Mutating a nanobody against ribosomal protein bS6

The target is small ribosomal subunit protein bS6 from an unclassified member of the Spirochaetota.

Target sequence: MRPYELTVIFPTEEELYRPAKESVSATLKELGGEIVKEDELGERQLAYEIKDRMRGRYVLYVYKLPPEKVIAAEKVFKLETNILKYLFIRAED

Starting nanobody, numbered sequentially rather than by an antibody scheme: EVQLVESGGGVVQPGGSLRLSCVASRIDFDLLAMAWYRQTPGNQRDWLATIFISGYTSYADSVKGRFTVSRDNAKNTVYLQMNSLRPEDTALYYCRDEFNDYWGQGTLVTVSS

Co-folded model of the target and the binder:
């Protein structure tokens, strides 16, 4: 297992944000992820418009995952309508 | 509009050192995972190093132990400290915002005897 930094942008509305944020955490744990860090980074201006929005709520997740489970997580995240954008970055190869 | 500006390139002898800087403007720098790449003529850009939002770092095998990436969020700046430079390190060096896919203009490093 190796640490991954996952950055996710959610809608600003609490009723959309909160369930989606928790769904990401739940997905990572169900895939066997070990939590290192989860930080709510707050509502911020986006670098560019995403899904007709100029602002979003950023969350930083740092989890240890098997590399093969990252693909499974991405399949789930791509289906989540309340994720504006996400990016996994592998720490150490 | 987001801008990334590299500086610190120049001409250095083999075995020498340089420190590159990349300043980001008009973006929340603390939300950026920043990376360094380099490119030689006729080749694709090669990834060198990444510094994560969390503070983790990652390096390509070709530069591990010689190059160090660091950041100063107060100055919206990422650095690449390059030690024990070799002629094959001669390239155009770019910084990149990995999340938003913005690139700087590049700074030239020439290592020649």
């Amino acid at each position: 297992m190796r640490p991954y930094e996952l950055t996710v942008i959610f809608p600003t509305e609490e009723e959309l944000y909160r369930p989606a944020k928790e769904s990401v955490s739940a997905t990572l744990k169900e895939l066997g992820g070990e939590i290192v860090k989860e930080d709510e980074l707050g509502e911020r201006q986006l670098a560019y418009e995403i899904k007709d929005r100029m602002r979003g709520r950023y969350v930083l997740y740092v989890y240890k995952l098997p590399p093969e489970k990252v693909i499974a997580a991405e399949k789930v995240f791509k289906l989540e309508t309340n994720i504006l954008k996400y990016l996994f970055i592998r720490a150490e190869d | 509009e987001v801008q990334l500006v590299e500086s610190g390139g120049g001409v250095v002898q083999p075995g020498g050192s340089l420190r590159l800087s990349c300043v980001a403007s008009r973006i929340d720098f603390d939300l950026l995972a920043m990376a360094w790449y380099r490119q030689t003529p006729g080749n694709q850009r090669d990834w060198l190093a990444t510094i994560f939002i969390s503070g983790y770092t990652s390096y390509a095998d070709s530069v591990k132990g010689r190059f160090t990436v660091s950041r100063d969020n107060a100055k919206n700046t990422v650095y690449l400290q390059m030690n024990s430079l070799r002629p094959e390190d001669t390239a155009l060096y770019y910084c990149r915002d990995e999340f938003n896919d913005y690139w700087g203009q590049g700074t030239l490093v020439t290592v020649s005897s």

All the structures and binding outcomes described here come from computation, and none has been measured.

1. Problem: What happens when the binder's Thr57, in CDR2, is mutated to Ile? Solution: Predicted binding is essentially unchanged, and the starting design remains the incumbent, the best so far. Thr57 only grazes the target's Glu92, and Ile does the same. Trading a hydroxyl for more hydrocarbon seems to matter little where the side chain is so weakly engaged.

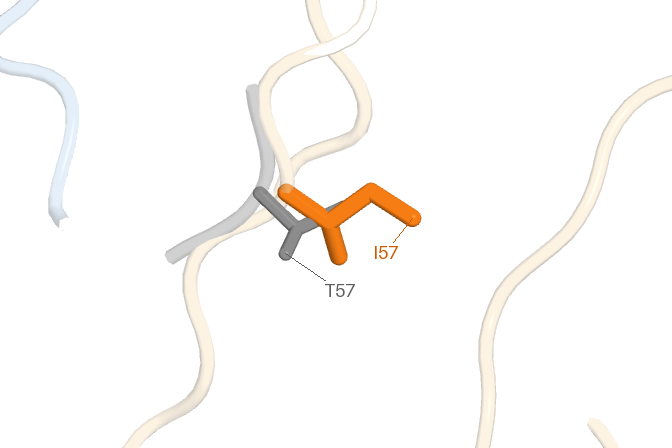
Thr57 to Ile, with the old side chain in gray and the new one in orange; target residues, otherwise blue, are too distant to be drawn. Here and below, any dashes link polar atoms that lie close in one sampled model; only those that persist from model to model count as bonds in the text.

2. Problem: How does the design fare with Leu31 to Trp, in CDR1? Solution: It suffers a large predicted loss. Leu31 rests against the target's Leu41, Arg44 and Tyr58, whereas with Trp the binder cannot be placed on the target with confidence. The indole may be too bulky for this patch, though there is no reliable structure to confirm a clash.

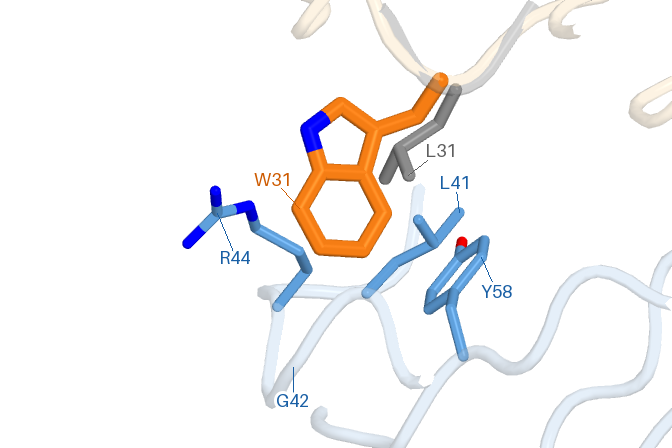
Leu31 to Trp, with the target's Leu41, Gly42, Arg44 and Tyr58.

3. Problem: What about removing that side chain, with Leu31 to Gly? Solution: Predicted binding is greatly reduced, and no dependable binding mode emerges. Gly has nothing to lay against the target's Leu41, Arg44 and Tyr58, and it may also loosen the loop. Together with the Trp result, this suggests that the patch suits a medium-sized nonpolar group.

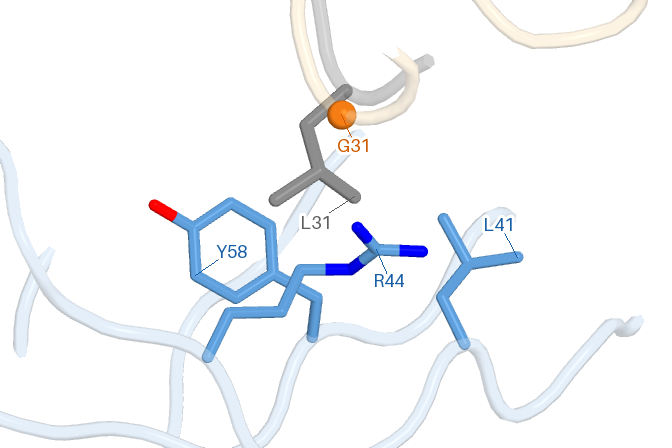
Leu31 to Gly, beside the target's Leu41, Arg44 and Tyr58.

4. Problem: What follows from Asp28 to Leu, also in CDR1? Solution: The result is a large predicted loss. Asp28 forms a salt bridge with the target's Arg44, and the Leu design has no trustworthy docked arrangement. Leu is roughly similar to Asp in shape but cannot pair with a positive charge, so the missing carboxylate is the likely cause.

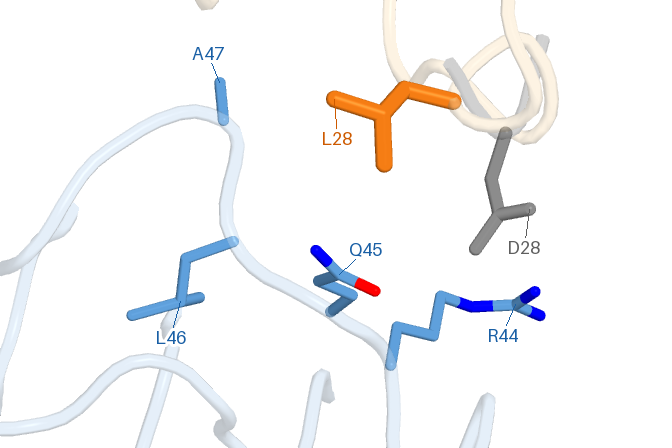
Asp28 to Leu, near the target's Arg44, Gln45, Leu46 and Ala47.

5. Problem: What does Ile53 to Leu do in CDR2? Solution: It sharply reduces predicted binding. Ile53 hydrogen bonds through its backbone to the target's Glu5 and nestles against Glu5 and Leu60; with Leu, the binder's placement becomes uncertain. The side chains are isomers, but Ile branches at the beta carbon, next to the backbone, and Leu branches one carbon farther out. Shape therefore appears to matter beyond hydrophobicity.

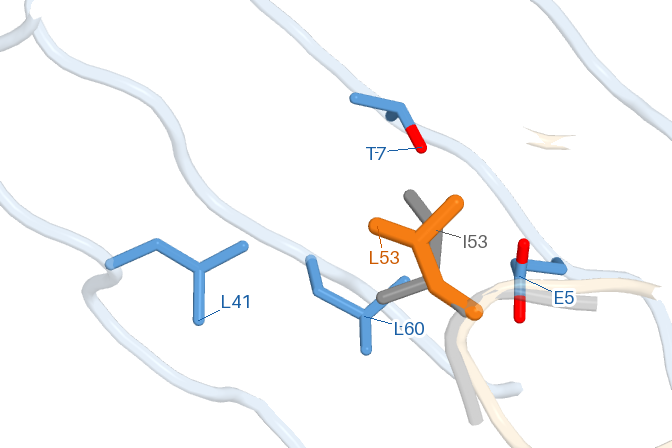
Ile53 to Leu, with the target's Glu5, Thr7, Leu41 and Leu60.

6. Problem: In CDR3, what is the effect of Phe99 to Thr? Solution: Predicted binding is reduced, so the starting design is still the incumbent. Phe99 lies across the target's strand residues Thr7, Ile9, Lys85, Tyr86 and Leu87, and its backbone hydrogen bonds to Lys85. Thr keeps that bond but gives up the packing, probably because it is too small and polar to cover this surface.

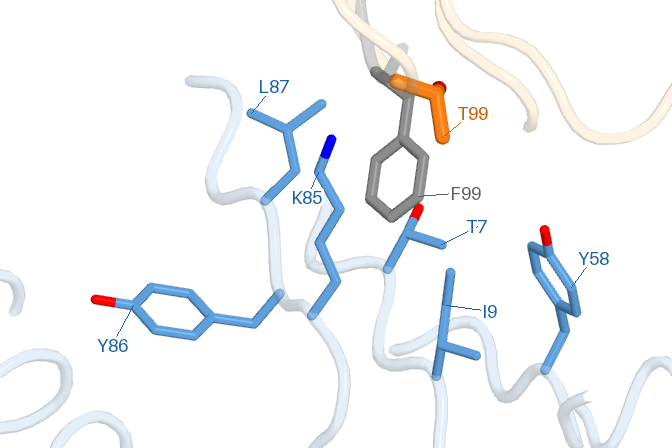
Phe99 to Thr, among the target's Thr7, Ile9, Tyr58, Lys85, Tyr86 and Leu87.

7. Problem: How does Ile53 to Val compare with the incumbent? Solution: It brings a predicted gain, and this design becomes the incumbent. Val keeps the backbone hydrogen bond to the target's Glu5 and the packing against Glu5 and Leu60, so the contacts alone do not explain the difference. Possibly a snug site favors a side chain that retains the beta branch while shedding a carbon.

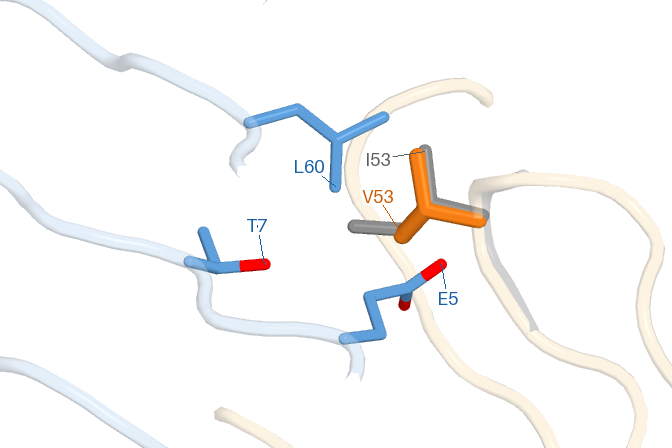
Ile53 to Val, beside the target's Glu5, Thr7 and Leu60.

8. Problem: With Val53 in place, what comes of mutating its neighbor Phe52 to Ile? Solution: Predicted binding is improved, and Ile52 joins Val53 in the incumbent. Phe touches the target's Glu5, Ile89, Arg90 and Ala91, and Ile keeps all but Arg90. Over in CDR3, the binder's Tyr102 now meets the target's Tyr48. The smaller side chain may let the nanobody as a whole settle more comfortably.

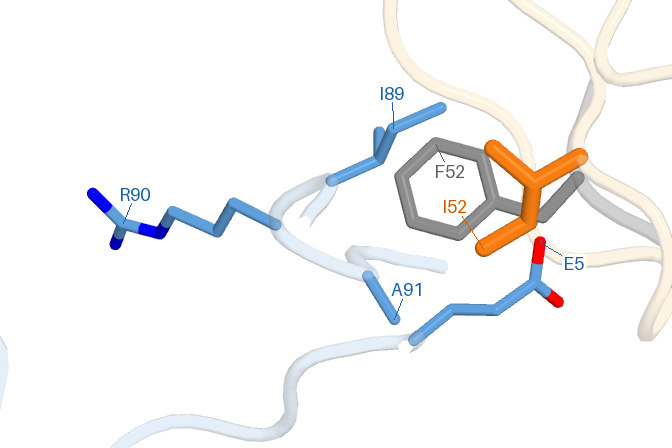
Phe52 to Ile, with the target's Glu5, Ile89, Arg90 and Ala91.

9. Problem: How does the design respond to Phe99 to Asn? Solution: There is a large predicted loss. In the incumbent, Phe99 covers the target's Thr7, Ile9, Lys85 and Leu87 and bonds to Lys85 through its backbone. With Asn, no convincing complex is predicted. A small polar amide is presumably a poor partner for the hydrocarbon of Ile9 and Leu87.

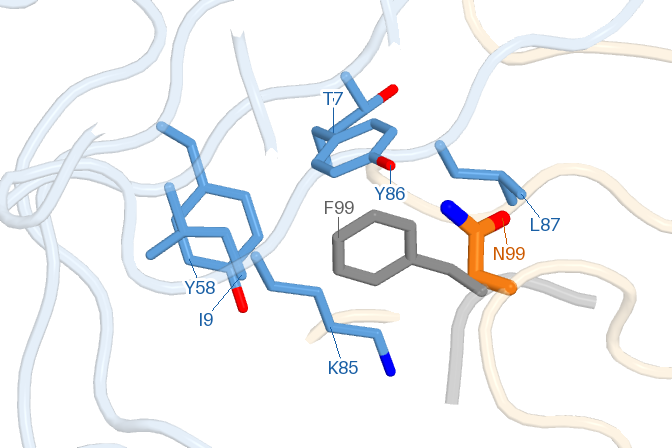
Phe99 to Asn, with target residues including Thr7, Ile9, Lys85 and Leu87.

10. Problem: What if the binder's Val53 is shortened to Ala? Solution: Predicted binding is much reduced, and Val stays. The backbone hydrogen bond to the target's Glu5 survives, but the packing against Glu5 and Leu60 disappears. Ala seems too short to fill the site, which points to a narrow preference: Val first, then Ile, with Leu and Ala both fitting poorly.

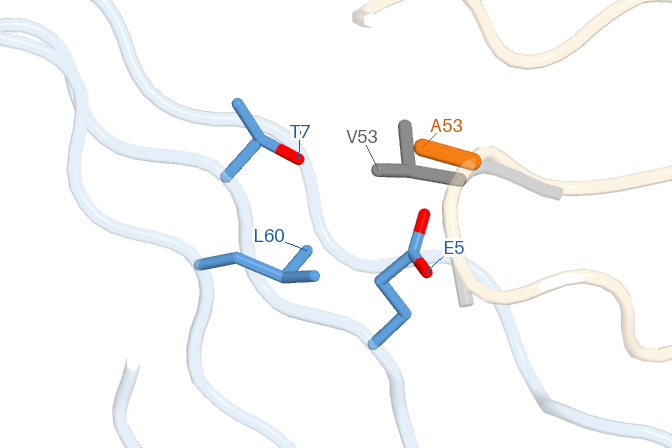
Val53 to Ala, near the target's Glu5, Thr7 and Leu60.

11. Problem: What is the result of Tyr56 to Phe, in CDR2? Solution: Predicted binding stays about level, and the incumbent keeps Tyr. Either ring leans on the target's Ala91. Since the mutation removes only a hydroxyl, that group appears to contribute little in this design.

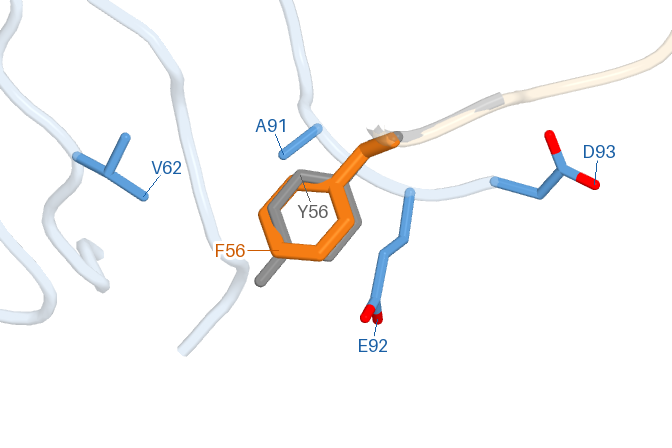
Tyr56 to Phe, with the target's Val62, Ala91, Glu92 and Asp93.

12. Problem: One residue along, how does Thr57 to Tyr fare? Solution: It gives a predicted loss. In the present incumbent, Thr57 makes a backbone-to-backbone hydrogen bond with the target's Glu92, whereas Tyr hardly reaches that residue. A bulky ring may pull the main chain out of position. The smaller Ile is tolerated in design 1, although that comparison has no such bond to lose.

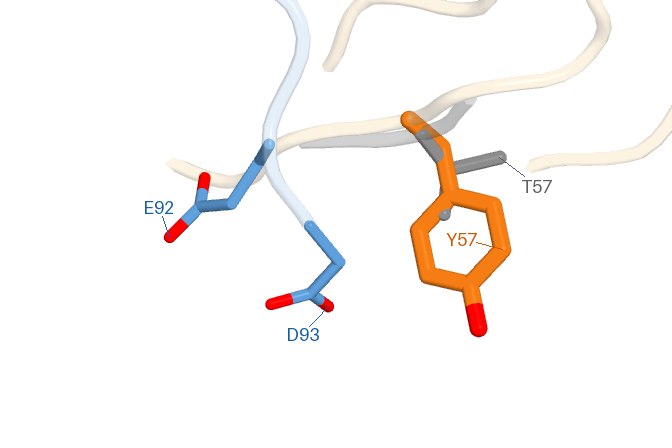
Thr57 to Tyr, beside the target's Glu92 and Asp93.

13. Problem: What does a larger aromatic, Phe99 to Trp, do in CDR3? Solution: It causes a large predicted loss. Trp retains the contacts with the target's Thr7, Ile9, Lys85 and Leu87, including the backbone bond to Lys85, and adds Tyr58 and Tyr86. However, the binder's Tyr102 parts from the target's Tyr48. The bigger ring may displace the rest of CDR3, so touching more residues locally need not mean a better overall fit.

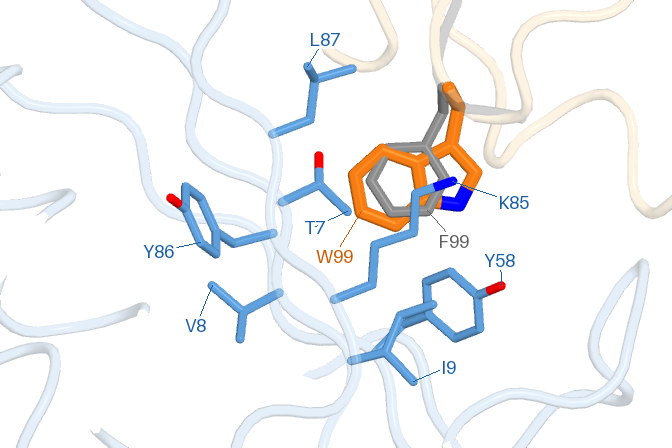
Phe99 to Trp, with target residues including Thr7, Ile9, Tyr58, Lys85, Tyr86 and Leu87.

14. Problem: What happens next door, with Asn100 to Gly? Solution: Predicted binding is severely reduced. Asn100 sits against Ala47 and Tyr48 in a target loop, and the Gly design cannot be positioned reliably. Lost packing, a more flexible CDR3, or both could be responsible.

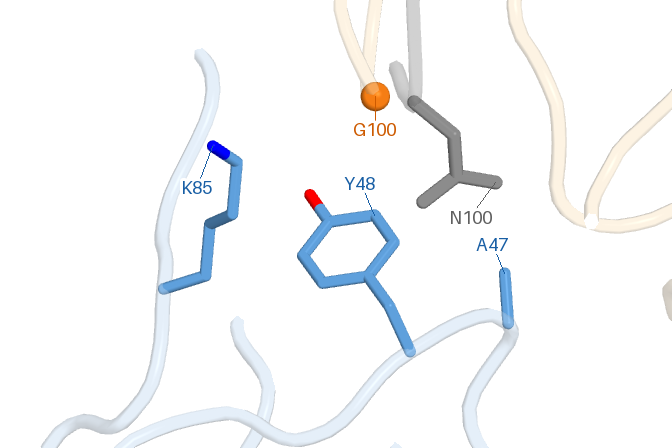
Asn100 to Gly, near the target's Ala47, Tyr48 and Lys85.

15. Problem: Back in CDR1, what is the effect of Asp30 to Ala? Solution: The mutation produces a predicted loss. Asp30 forms a salt bridge with the target's Arg44, while Ala makes no consistent contact with the target. The binder still carries Asp28, but that acid alone apparently does not replace the pair.

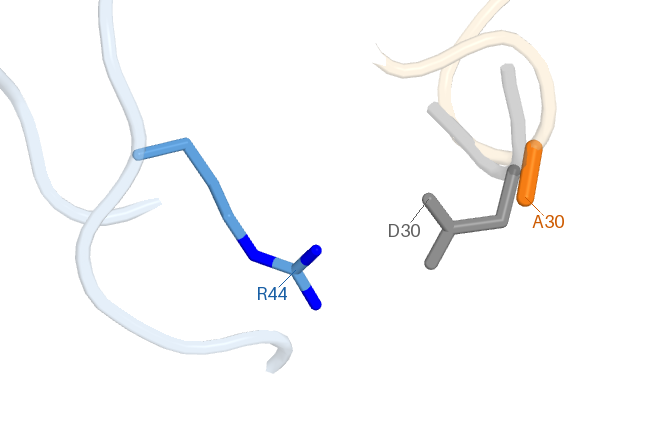
Asp30 to Ala, with the target's Arg44.

16. Problem: How does Ile52 to Thr, in CDR2, change the design? Solution: Predicted binding is improved, and the new incumbent carries Thr52 with Val53. Ile contacts the target's Glu5, Ile89 and Ala91. Thr lets go of Ala91, stays against Glu5 and Ile89, and adds a hydrogen bond to Glu5. The likely advantage is a hydroxyl that suits the nearby carboxylate, carried on a side chain that is still compact and beta-branched.

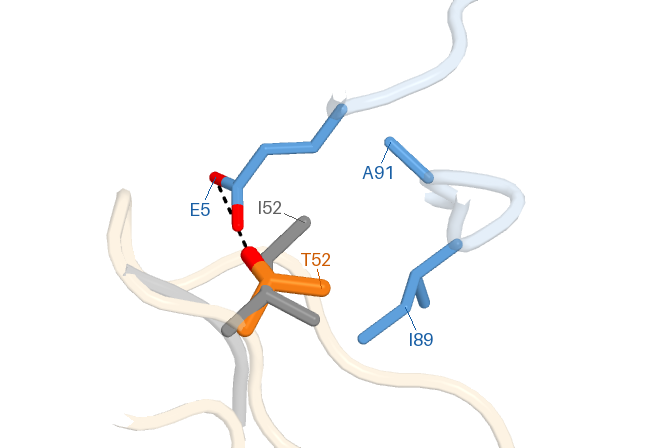
Ile52 to Thr, beside the target's Glu5, Ile89 and Ala91.

17. Problem: What comes of Phe99 to Ile on this incumbent? Solution: Predicted binding is about the same, and Phe is retained. Ile keeps the backbone bond to the target's Lys85 and the packing with Thr7 and Leu87, but no longer packs with Ile9, Lys85 or Tyr86. Set beside Thr, Asn and Trp, each tried on an earlier incumbent, this suggests that moderate nonpolar bulk matters more than an aromatic ring.

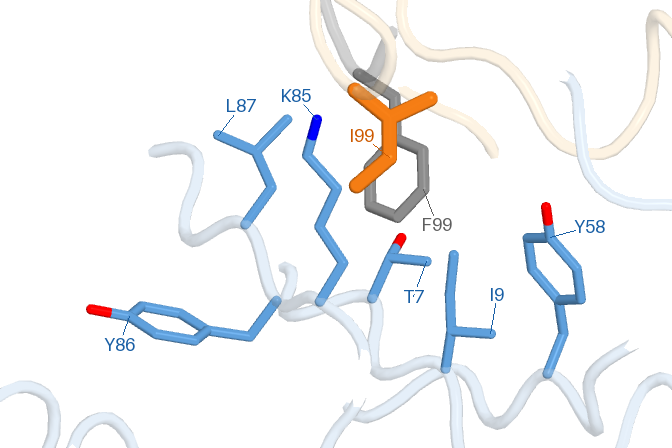
Phe99 to Ile, among the target's Thr7, Ile9, Tyr58, Lys85, Tyr86 and Leu87.

The best design overall carries Phe52 to Thr, reached by way of Ile, and Ile53 to Val. It shows a large predicted gain over the starting nanobody, and its interface is modelled with confidence.

Final sequence: EVQLVESGGGVVQPGGSLRLSCVASRIDFDLLAMAWYRQTPGNQRDWLATITVSGYTSYADSVKGRFTVSRDNAKNTVYLQMNSLRPEDTALYYCRDEFNDYWGQGTLVTVSS

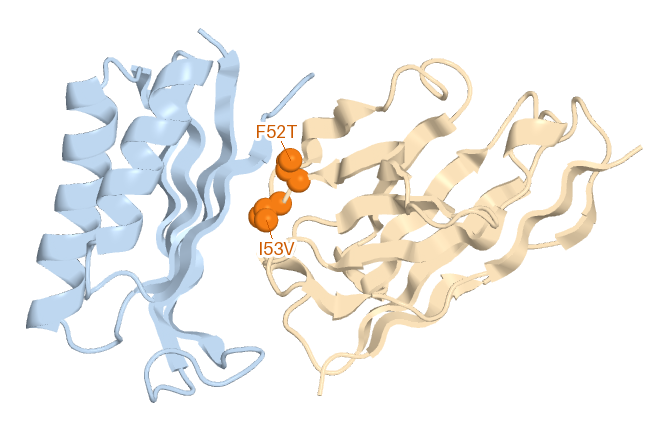
The final complex, with the target in pale blue, the binder in pale orange and the side chains that differ from the start as orange spheres.

Against this target, the predictions favor a compact CDR2 gathered around the target's Glu5. Binder position 52 does best with a small hydrogen-bonding side chain, Thr, and position 53 with the beta-branched Val, which reaches the target's Leu60. The binder's Ser54 also hydrogen bonds to the target's Glu5 and Lys37, though no mutation tests it. Farther along, position 56 accepts Tyr or Phe, and the binder's Thr57 holds a backbone bond to the target's Glu92.

In CDR1, the predictions favor acids at positions 28 and 30 to pair with the target's Arg44, and a medium-sized hydrophobic residue, Leu, at 31. In CDR3, they favor Phe or Ile at 99, over the target's Thr7 and Leu87, and Asn at 100, against the target's Ala47 and Tyr48. Contact between the binder's Tyr102 and that same Tyr48 may help, but its contribution is never isolated.

The changes to avoid, by these predictions, are removing either CDR1 acid, cutting away packing side chains at 31, 53 or 100, moving the branch point at 53, and placing a small polar residue at 99. Extra bulk is also disfavored, whether Trp at 31 or 99 or Tyr at 57.